Client: My target is Mll8095, a protein from Hyphomicrobiales, or possibly one domain of it. What is the site like?

Consultant: It is mostly strands, with hydrophobic side chains flanked by charged ones. Nothing here is measured in a lab: the structures are computed, and each effect is judged from a prediction of the interface.

Client: The target sequence is: MEIGTMQGTIAFLCAVSLGSAAQADALSDSRGTWMRDDGNAKVSIAPCGQQLCATNLWIGDTSKGEQVGDMLIMTLRPASQGMLAGKAYDPKRNRTYSMTLTVKKGGLTTRGCIGAGLICKSVRWTPAK

The starting minibinder is: DFLEVNNPEEIEEVLEFLEEVIEQLPEFWNYFGGDDDEEEEYKEAKEFLEELEKKFKEKLKKN

Predicted starting complex, target first:
Amino acid sequence: MEIGTMQGTIAFLCAVSLGSAAQADALSDSRGTWMRDDGNAKVSIAPCGQQLCATNLWIGDTSKGEQVGDMLIMTLRPASQGMLAGKAYDPKRNRTYSMTLTVKKGGLTTRGCIGAGLICKSVRWTPAK
Amino acid sequence: DFLEVNNPEEIEEVLEFLEEVIEQLPEFWNYFGGDDDEEEEYKEAKEFLEELEKKFKEKLKKN
């Protein structure tokens, strides 16, 4: 059941010539290696086809089911400056979440939601090597 | 926003929706893990959903 009641994904290719090409691209800035603020996960965010994939590179405590190699397939579009929004699919668990990804200097925040935004959780990440 | 629903059929749809969200909650929470306070925040989220479900069950009994 799609409880989001969000408008469907709208893929617009608008060739608007703006003079602000110097603005950081959140898609490009989200790429890289990130450590979760609880210290238990390091992930790689990289393009995968037309989407972004977050792949677990390292997991400290695996007792809750997180494993190296687990992947989240993110279909995200720019929503505002520094923010991507859309859906995230977990193929291992066959679950789809709504998601935003906000990139700022020195950090990344992911916010996942279920129940049409009734319950949300935000997680911070810092750059890692 | 949910509190504006008064039609019994719509209340039942809300209850089914809430049961699905409650069922998904543990898996969702593990996937979007964070700092060491996660278990307390989880309990608060679960209690919020359960209180909302209780309110709609009470509305259904009155109609």
């Amino acid at each position: 059941m799609e409880i989001g009641t969000m408008q469907g994904t709208i893929a617009f290719l608008c060739a608007v010539s703006l003079g602000s090409a110097a603005q950081a691209d959140a898609l490009s800035d989200s790429r890289g290696t990130w450590m979760r603020d609880d210290g238990n996960a390091k992930v790689s965010i990289a393009p995968c086809g037309q989407q972004l994939c977050a792949t677990n590179l390292w997991i400290g405590d695996t007792s809750k089911g997180e494993q190296v190699g687990d992947m989240l397939i993110m279909t995200l579009r720019p929503a505002s400056q520094g923010m991507l929004a859309g859906k995230a699919y977990d193929p291992k668990r066959n679950r789809t979440y709504s998601m935003t990804l906000t990139v700022k200097k020195g950090g990344l925040t992911t916010r996942g939601c279920i129940g049409a935004g009734l319950i949300c959780k935000s997680v911070r990440w810092t750059p890692a090597k | 926003d949910f509190l504006e629903v008064n039609n019994p059929e719509e209340i039942e749809e809300v209850l089914e929706f809430l049961e699905e969200v409650i069922e998904q909650l543990p898996e969702f929470w593990n996937y979007f893990g964070g700092d060491d306070d996660e278990e307390e925040e989880y309990k608060e989220a679960k209690e919020f959903l359960e209180e909302l479900e209780k309110k709609f069950k009470e509305k259904l009994k009155k109609n």

The first round puts glutamine in place of Leu49, which sits on the binder's second helix against the target's Leu118 and Ile119. Would that tighten or loosen the grip?

Consultant: Loosen it greatly, by the prediction, which no longer places the binder with confidence. A polar amide probably sits poorly against those hydrophobic side chains. The starting design remains the running best.

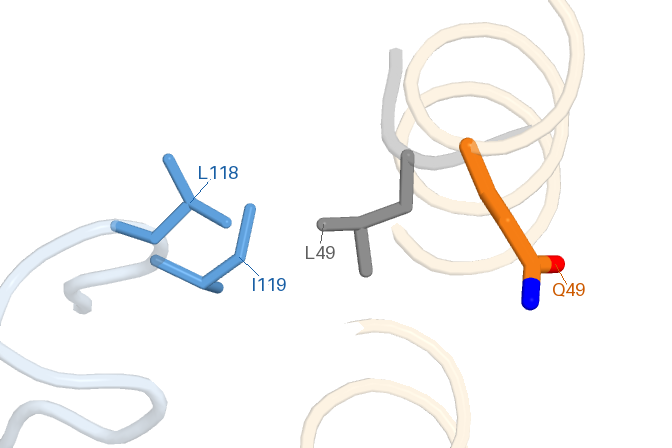
Glutamine in place of Leu49, overlaid on the earlier pose near Leu118 and Ile119, with the old side chain gray, the new one orange and target residues blue. These views use one predicted model apiece and draw its polar contacts as dashes; only those that persist from model to model count as bonds in the text.

Client: Phe32, on the binder's first helix, lies against the target's Tyr97, Met99 and Gly112. Will methionine in place of Phe32 let the binder engage more strongly?

Consultant: Yes, more strongly in the model, so this becomes the running best. Methionine touches the target's Gly112, Lys121 and Val123, and the binder's Gly33 backbone gains a hydrogen bond to that lysine. A flexible hydrophobic chain may follow the strand surface better than a rigid ring.

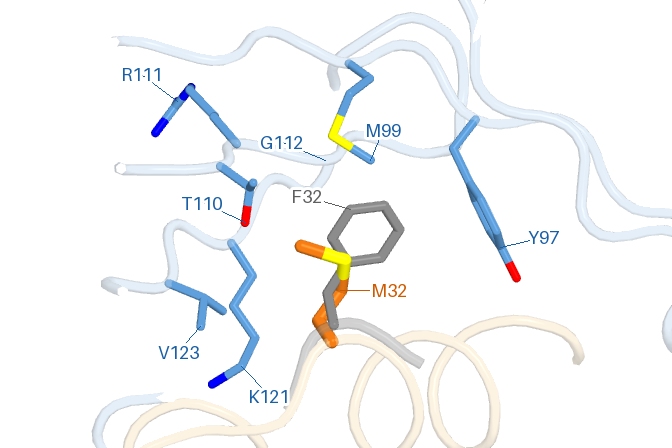
Methionine in place of Phe32, with the target's Tyr97, Met99, Gly112, Lys121 and Val123.

Client: Glu27, also on the first helix, forms a salt bridge with the target's Arg93. Is binding diminished with aspartate in place of Glu27?

Consultant: No, predicted binding is about the same. The shorter acid still touches that arginine but loses the salt bridge, which suggests the pairing adds little. The change is not kept.

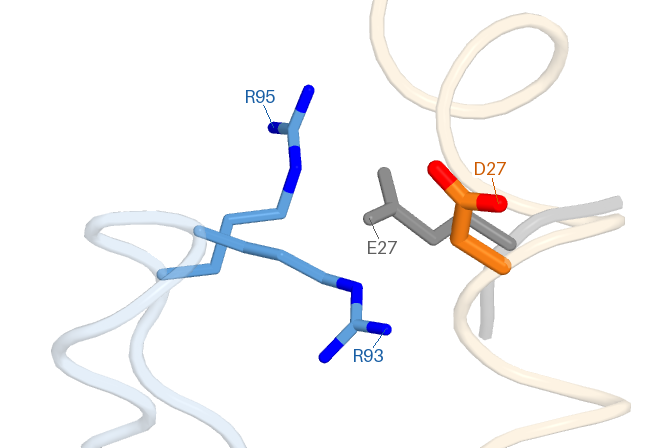
Aspartate in place of Glu27, with the target's Arg93 and Arg95.

Client: Next door, the binder's Phe28 contacts the target's Tyr97, Gly112, Cys113, Ile114 and Lys121. Would isoleucine in place of Phe28 tighten or loosen the grip?

Consultant: Loosen it sharply in the prediction, leaving no reliable pose, so phenylalanine stays. Glycine has no side chain, and the target's Gly112 plausibly leaves room for a broad, flat ring. Isoleucine is hydrophobic, but probably too short and branched to fill that space.

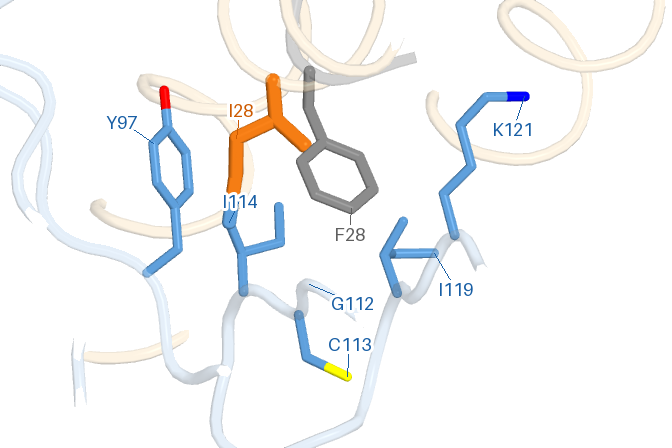
Isoleucine in place of Phe28, with the target's Tyr97, Gly112, Cys113 and Ile114.

Client: Will histidine in place of Phe28, facing the same patch, let the binder engage more strongly?

Consultant: No, far less strongly, the model suggests, and the binder's placement is again uncertain. Histidine has a flat ring, but a smaller, polar one, whose nitrogens may lack partners there. It is dropped.

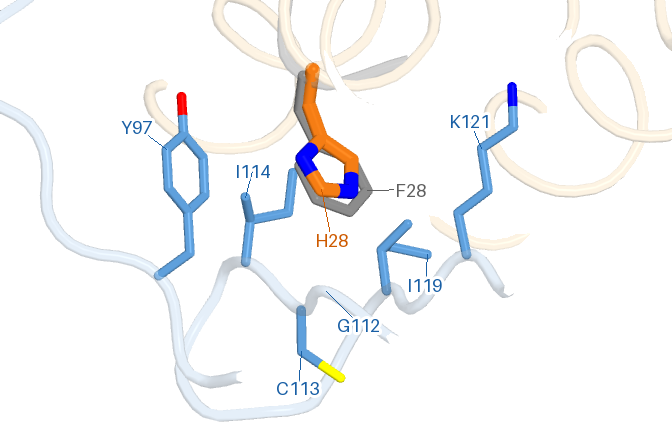
Histidine in place of Phe28, with the target's Tyr97, Gly112, Ile114 and Lys121.

Client: In the running best, Leu49 touches the target's Ile119. Is binding diminished with glycine in place of Leu49?

Consultant: No, it is computed to be essentially undiminished, though leucine is retained. Glycine makes no lasting target contact. The binder's Gln24 and Leu25 gain hydrophobic neighbours on the target, while some other contacts go. So leucine seems dispensable, and glutamine's cost likely came from what it introduced.

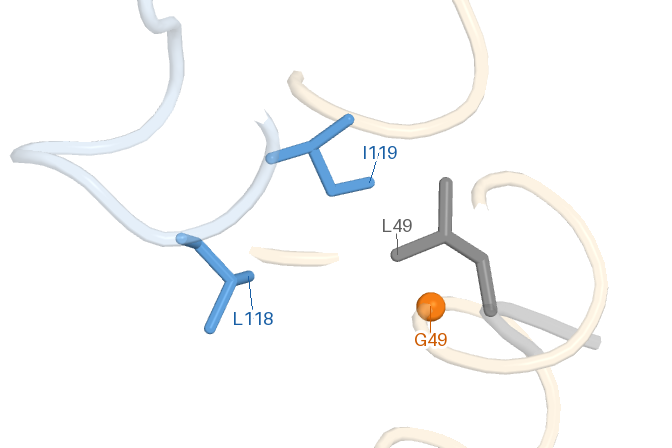
Glycine in place of Leu49, with the target's Leu118 and Ile119.

Client: Would arginine in place of Phe28, the ring between the target's Tyr97 and Ile114, tighten or loosen the grip?

Consultant: The expected grip is much looser, with no trustworthy pose, and the change is discarded. Arginine would presumably bury a positive charge in a largely nonpolar spot, close to the target's own Lys121.

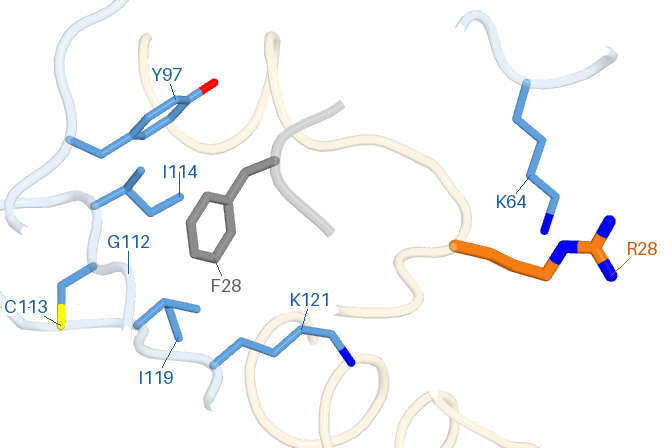
Arginine in place of Phe28, overlaid on the earlier pose, with the target's Lys64, Tyr97, Ile114 and Lys121.

Client: Phe17, on the binder's first helix, rests on the target's Gly115 and Leu118. Will histidine in place of Phe17 make it engage more strongly?

Consultant: No, less strongly as modelled, so it is set aside. Histidine keeps the glycine contact but loses the leucine, which the binder's Leu49 now touches. The larger, more hydrophobic ring probably covers this edge of the site better.

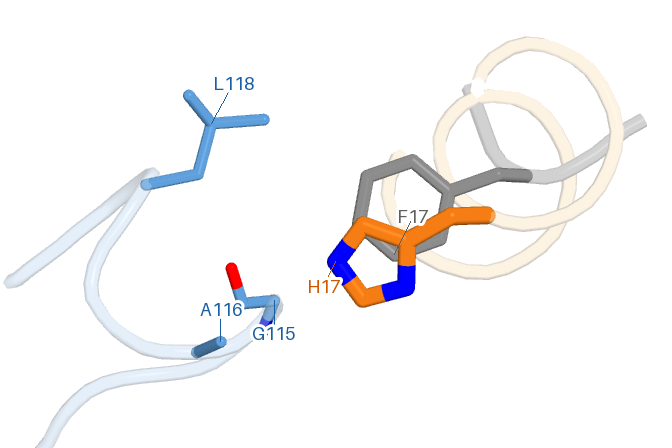
Histidine in place of Phe17, with the target's Gly115, Ala116 and Leu118.

Client: Is binding diminished with phenylalanine in place of Leu49, the neighbour of the target's Ile119?

Consultant: Yes, predicted binding is diminished, and leucine stays. The ring reaches both Leu118 and Ile119 on the target, but the binder's Val21 loses the target's Ile114. Extra bulk may nudge the helices out of their fit, so touching more need not help.

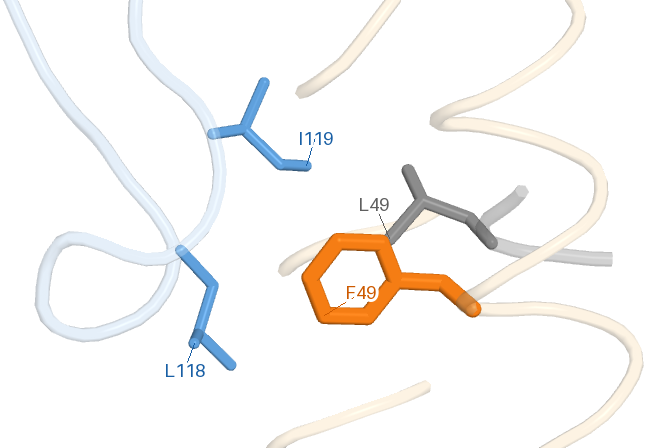
Phenylalanine in place of Leu49, with the target's Leu118 and Ile119.

Client: Gln24, on the binder's first helix, lies against the target's Arg95. Would glutamate in place of Gln24 tighten or loosen the grip?

Consultant: Neither, likely, on the prediction, and it is not adopted. Glutamate forms a salt bridge with that arginine and also touches the target's Ile114. Charge pairs near water often gain little, since both partners give up some hydration, which may apply here.

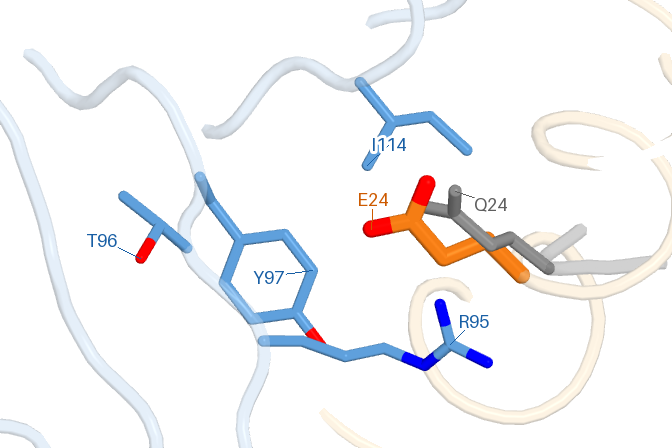
Glutamate in place of Gln24, with the target's Arg95 and Ile114.

Client: Phe2, in the loop that starts the binder, touches the target's Leu118. Will isoleucine in place of Phe2 let it engage more strongly?

Consultant: No, about as strongly in the model, so the running best stands. Isoleucine has no consistent contact with the target, implying that the original one contributes little.

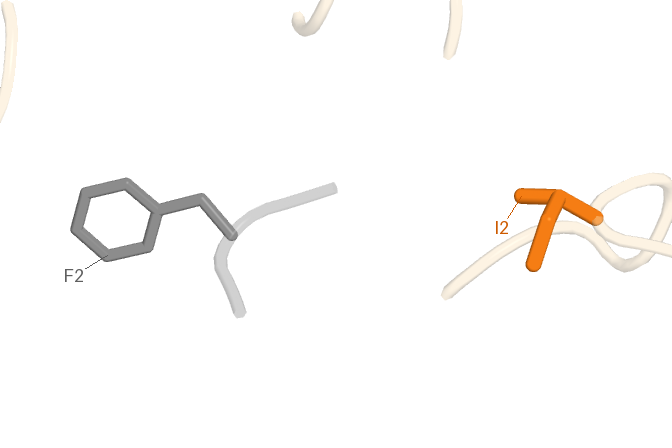
Isoleucine in place of Phe2, with the old binder overlaid on the new pose and no target residue close enough to draw.

Client: Gly34, in the loop between the binder's helices, only grazes the target's Asp38 and Lys121. Is binding diminished with proline in place of Gly34?

Consultant: Yes, the prediction has it diminished, so glycine remains. Proline settles against the target's Asp38, and a few contacts appear elsewhere, which does not explain the loss. Perhaps the turn needs backbone angles that glycine allows and proline forbids.

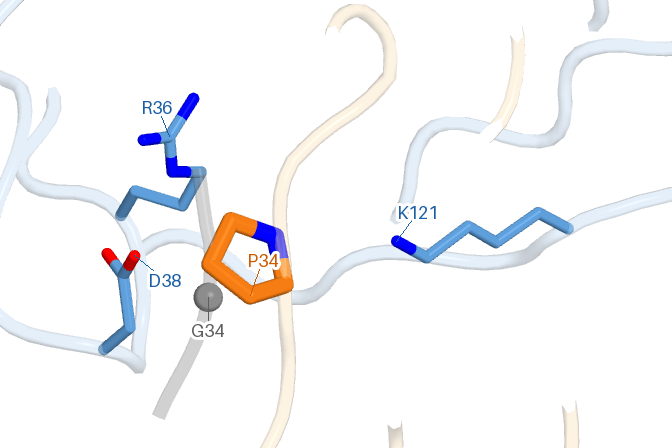
Proline in place of Gly34, with the target's Arg36, Asp38 and Lys121.

Client: Would glutamine in place of Phe28, over the target's Gly112 and Cys113, tighten or loosen the grip?

Consultant: Loosen it severely, according to the model, which cannot settle on a pose. Phenylalanine stays. Taken with the other replacements, this suggests the spot needs a side chain that is at once large, flat and nonpolar.

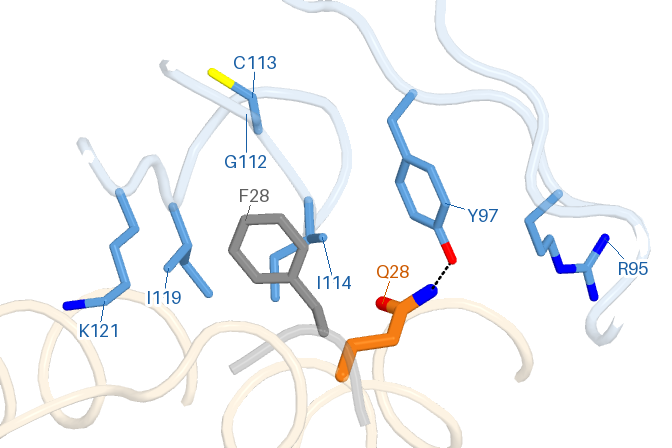
Glutamine in place of Phe28, with the target's Tyr97, Gly112, Cys113 and Ile114.

Client: Will tyrosine in place of Phe2, beside the target's Leu118, let the binder engage more strongly?

Consultant: No, predicted strength is about level, and the change is left behind. Like isoleucine, tyrosine holds no stable target contact, while the binder's Leu49 picks up that leucine. This end of the chain appears peripheral.

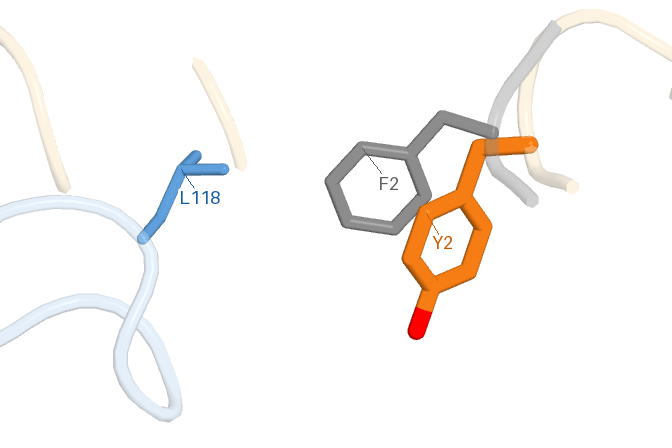
Tyrosine in place of Phe2, with the target's Leu118.

Client: Tyr31, on the binder's first helix, contacts the target's Leu72, Arg93 and Tyr97. Is binding diminished with serine in place of Tyr31?

Consultant: No; predicted binding is greatly enhanced, making this the running best. Serine hydrogen-bonds to the target's Asp90 and Tyr97. The binder's Phe28 also gains the target's Cys120, and its Met32 gains Met99, although its Glu27 loses the Arg93 salt bridge. A small side chain probably lets the helix sit closer, with its hydroxyl just where those polar partners can use it.

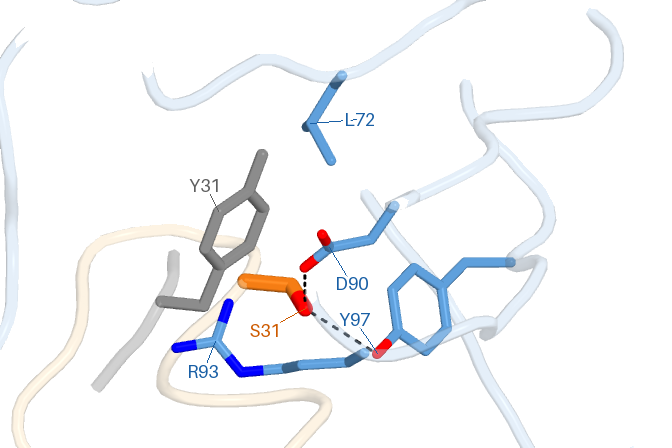
Serine in place of Tyr31, with the target's Leu72, Asp90, Arg93 and Tyr97.

Client: The binder's Glu27 now touches the target's Arg93 and pairs with Arg95. In this setting, would aspartate in place of Glu27 tighten or loosen the grip?

Consultant: Neither, as far as the model can tell, so glutamate stays. Aspartate keeps the Arg95 salt bridge, and backbone hydrogen bonds to the target's Tyr97 appear, while the binder's Gln24 loses the target's Ile114. Either acid seems to suit this arginine-lined edge.

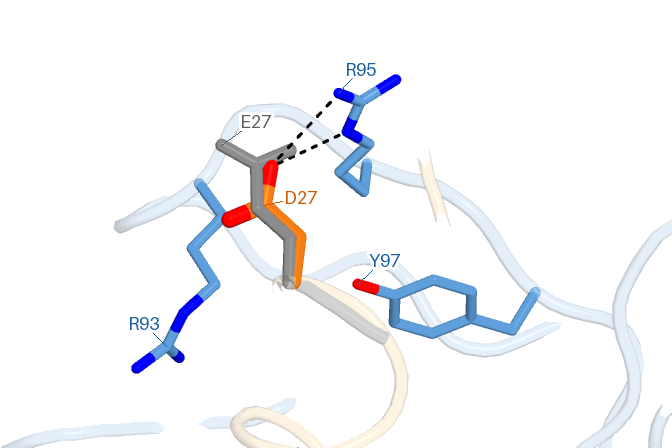
Aspartate in place of Glu27, with the target's Arg93, Arg95 and Tyr97.

Client: In the running best, Gln24 touches the target's Arg95 and Ile114. Will glutamate in place of Gln24 let the binder engage more strongly?

Consultant: No, it is expected to engage about as strongly, and is not kept. Glutamate has the same neighbours, this time without a salt bridge. Amide and acid look interchangeable here.

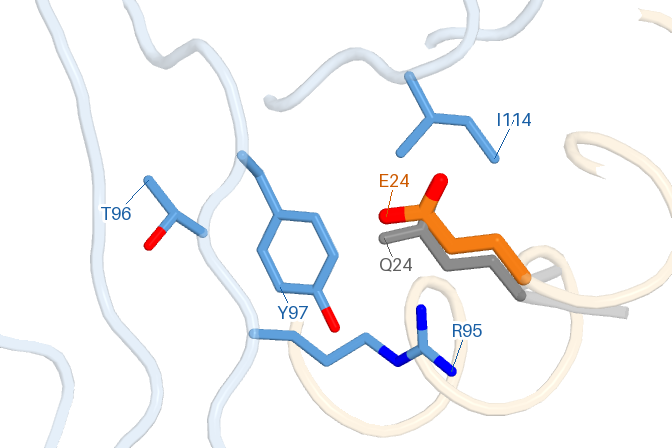
Glutamate in place of Gln24, with the target's Arg95, Tyr97 and Ile114.

Client: Which design is best overall?

Consultant: The one with methionine in place of Phe32 and serine in place of Tyr31. It is predicted to bind far better than the start, with a confidently modelled interface.

Its sequence is: DFLEVNNPEEIEEVLEFLEEVIEQLPEFWNSMGGDDDEEEEYKEAKEFLEELEKKFKEKLKKN

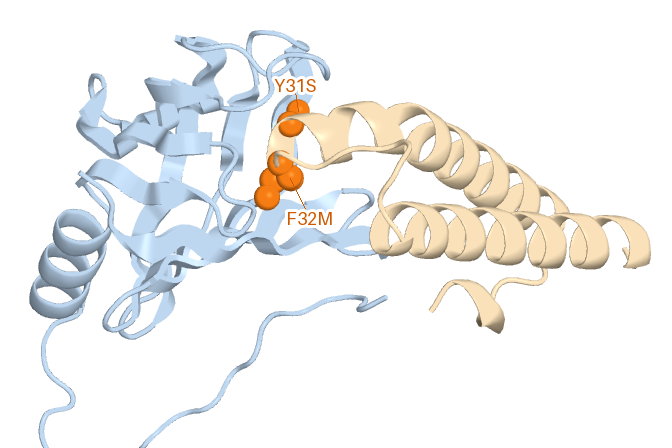
The final complex, with the target pale blue, the binder pale orange and the changed side chains, Ser31 and Met32, as orange spheres.

Client: So what does this target want from a binder?

Consultant: The predictions favor a first helix anchored by Phe28, its nonpolar ring over the target's Gly112 and between Tyr97 and Ile114. Beside it, they favor a small hydroxyl side chain at binder position 31, for the target's Asp90 and Tyr97, and a flexible hydrophobic one at 32, reaching the target's Met99 and Val123. Further out, they prefer phenylalanine to histidine at binder position 17, and glycine to proline in the turn at 34.

The second helix covers the target's Leu118 and Ile119 with hydrophobic residues. There, binder position 49 accepts leucine or glycine, but is modelled to suffer with phenylalanine and far more with glutamine. Binder positions 2, 24 and 27 tolerate the changes tried, and salt bridges made or lost by the latter two show little predicted effect. Above all, the predictions argue against polar, charged or smaller branched replacements for Phe28, and against the original bulky rings at 31 and 32.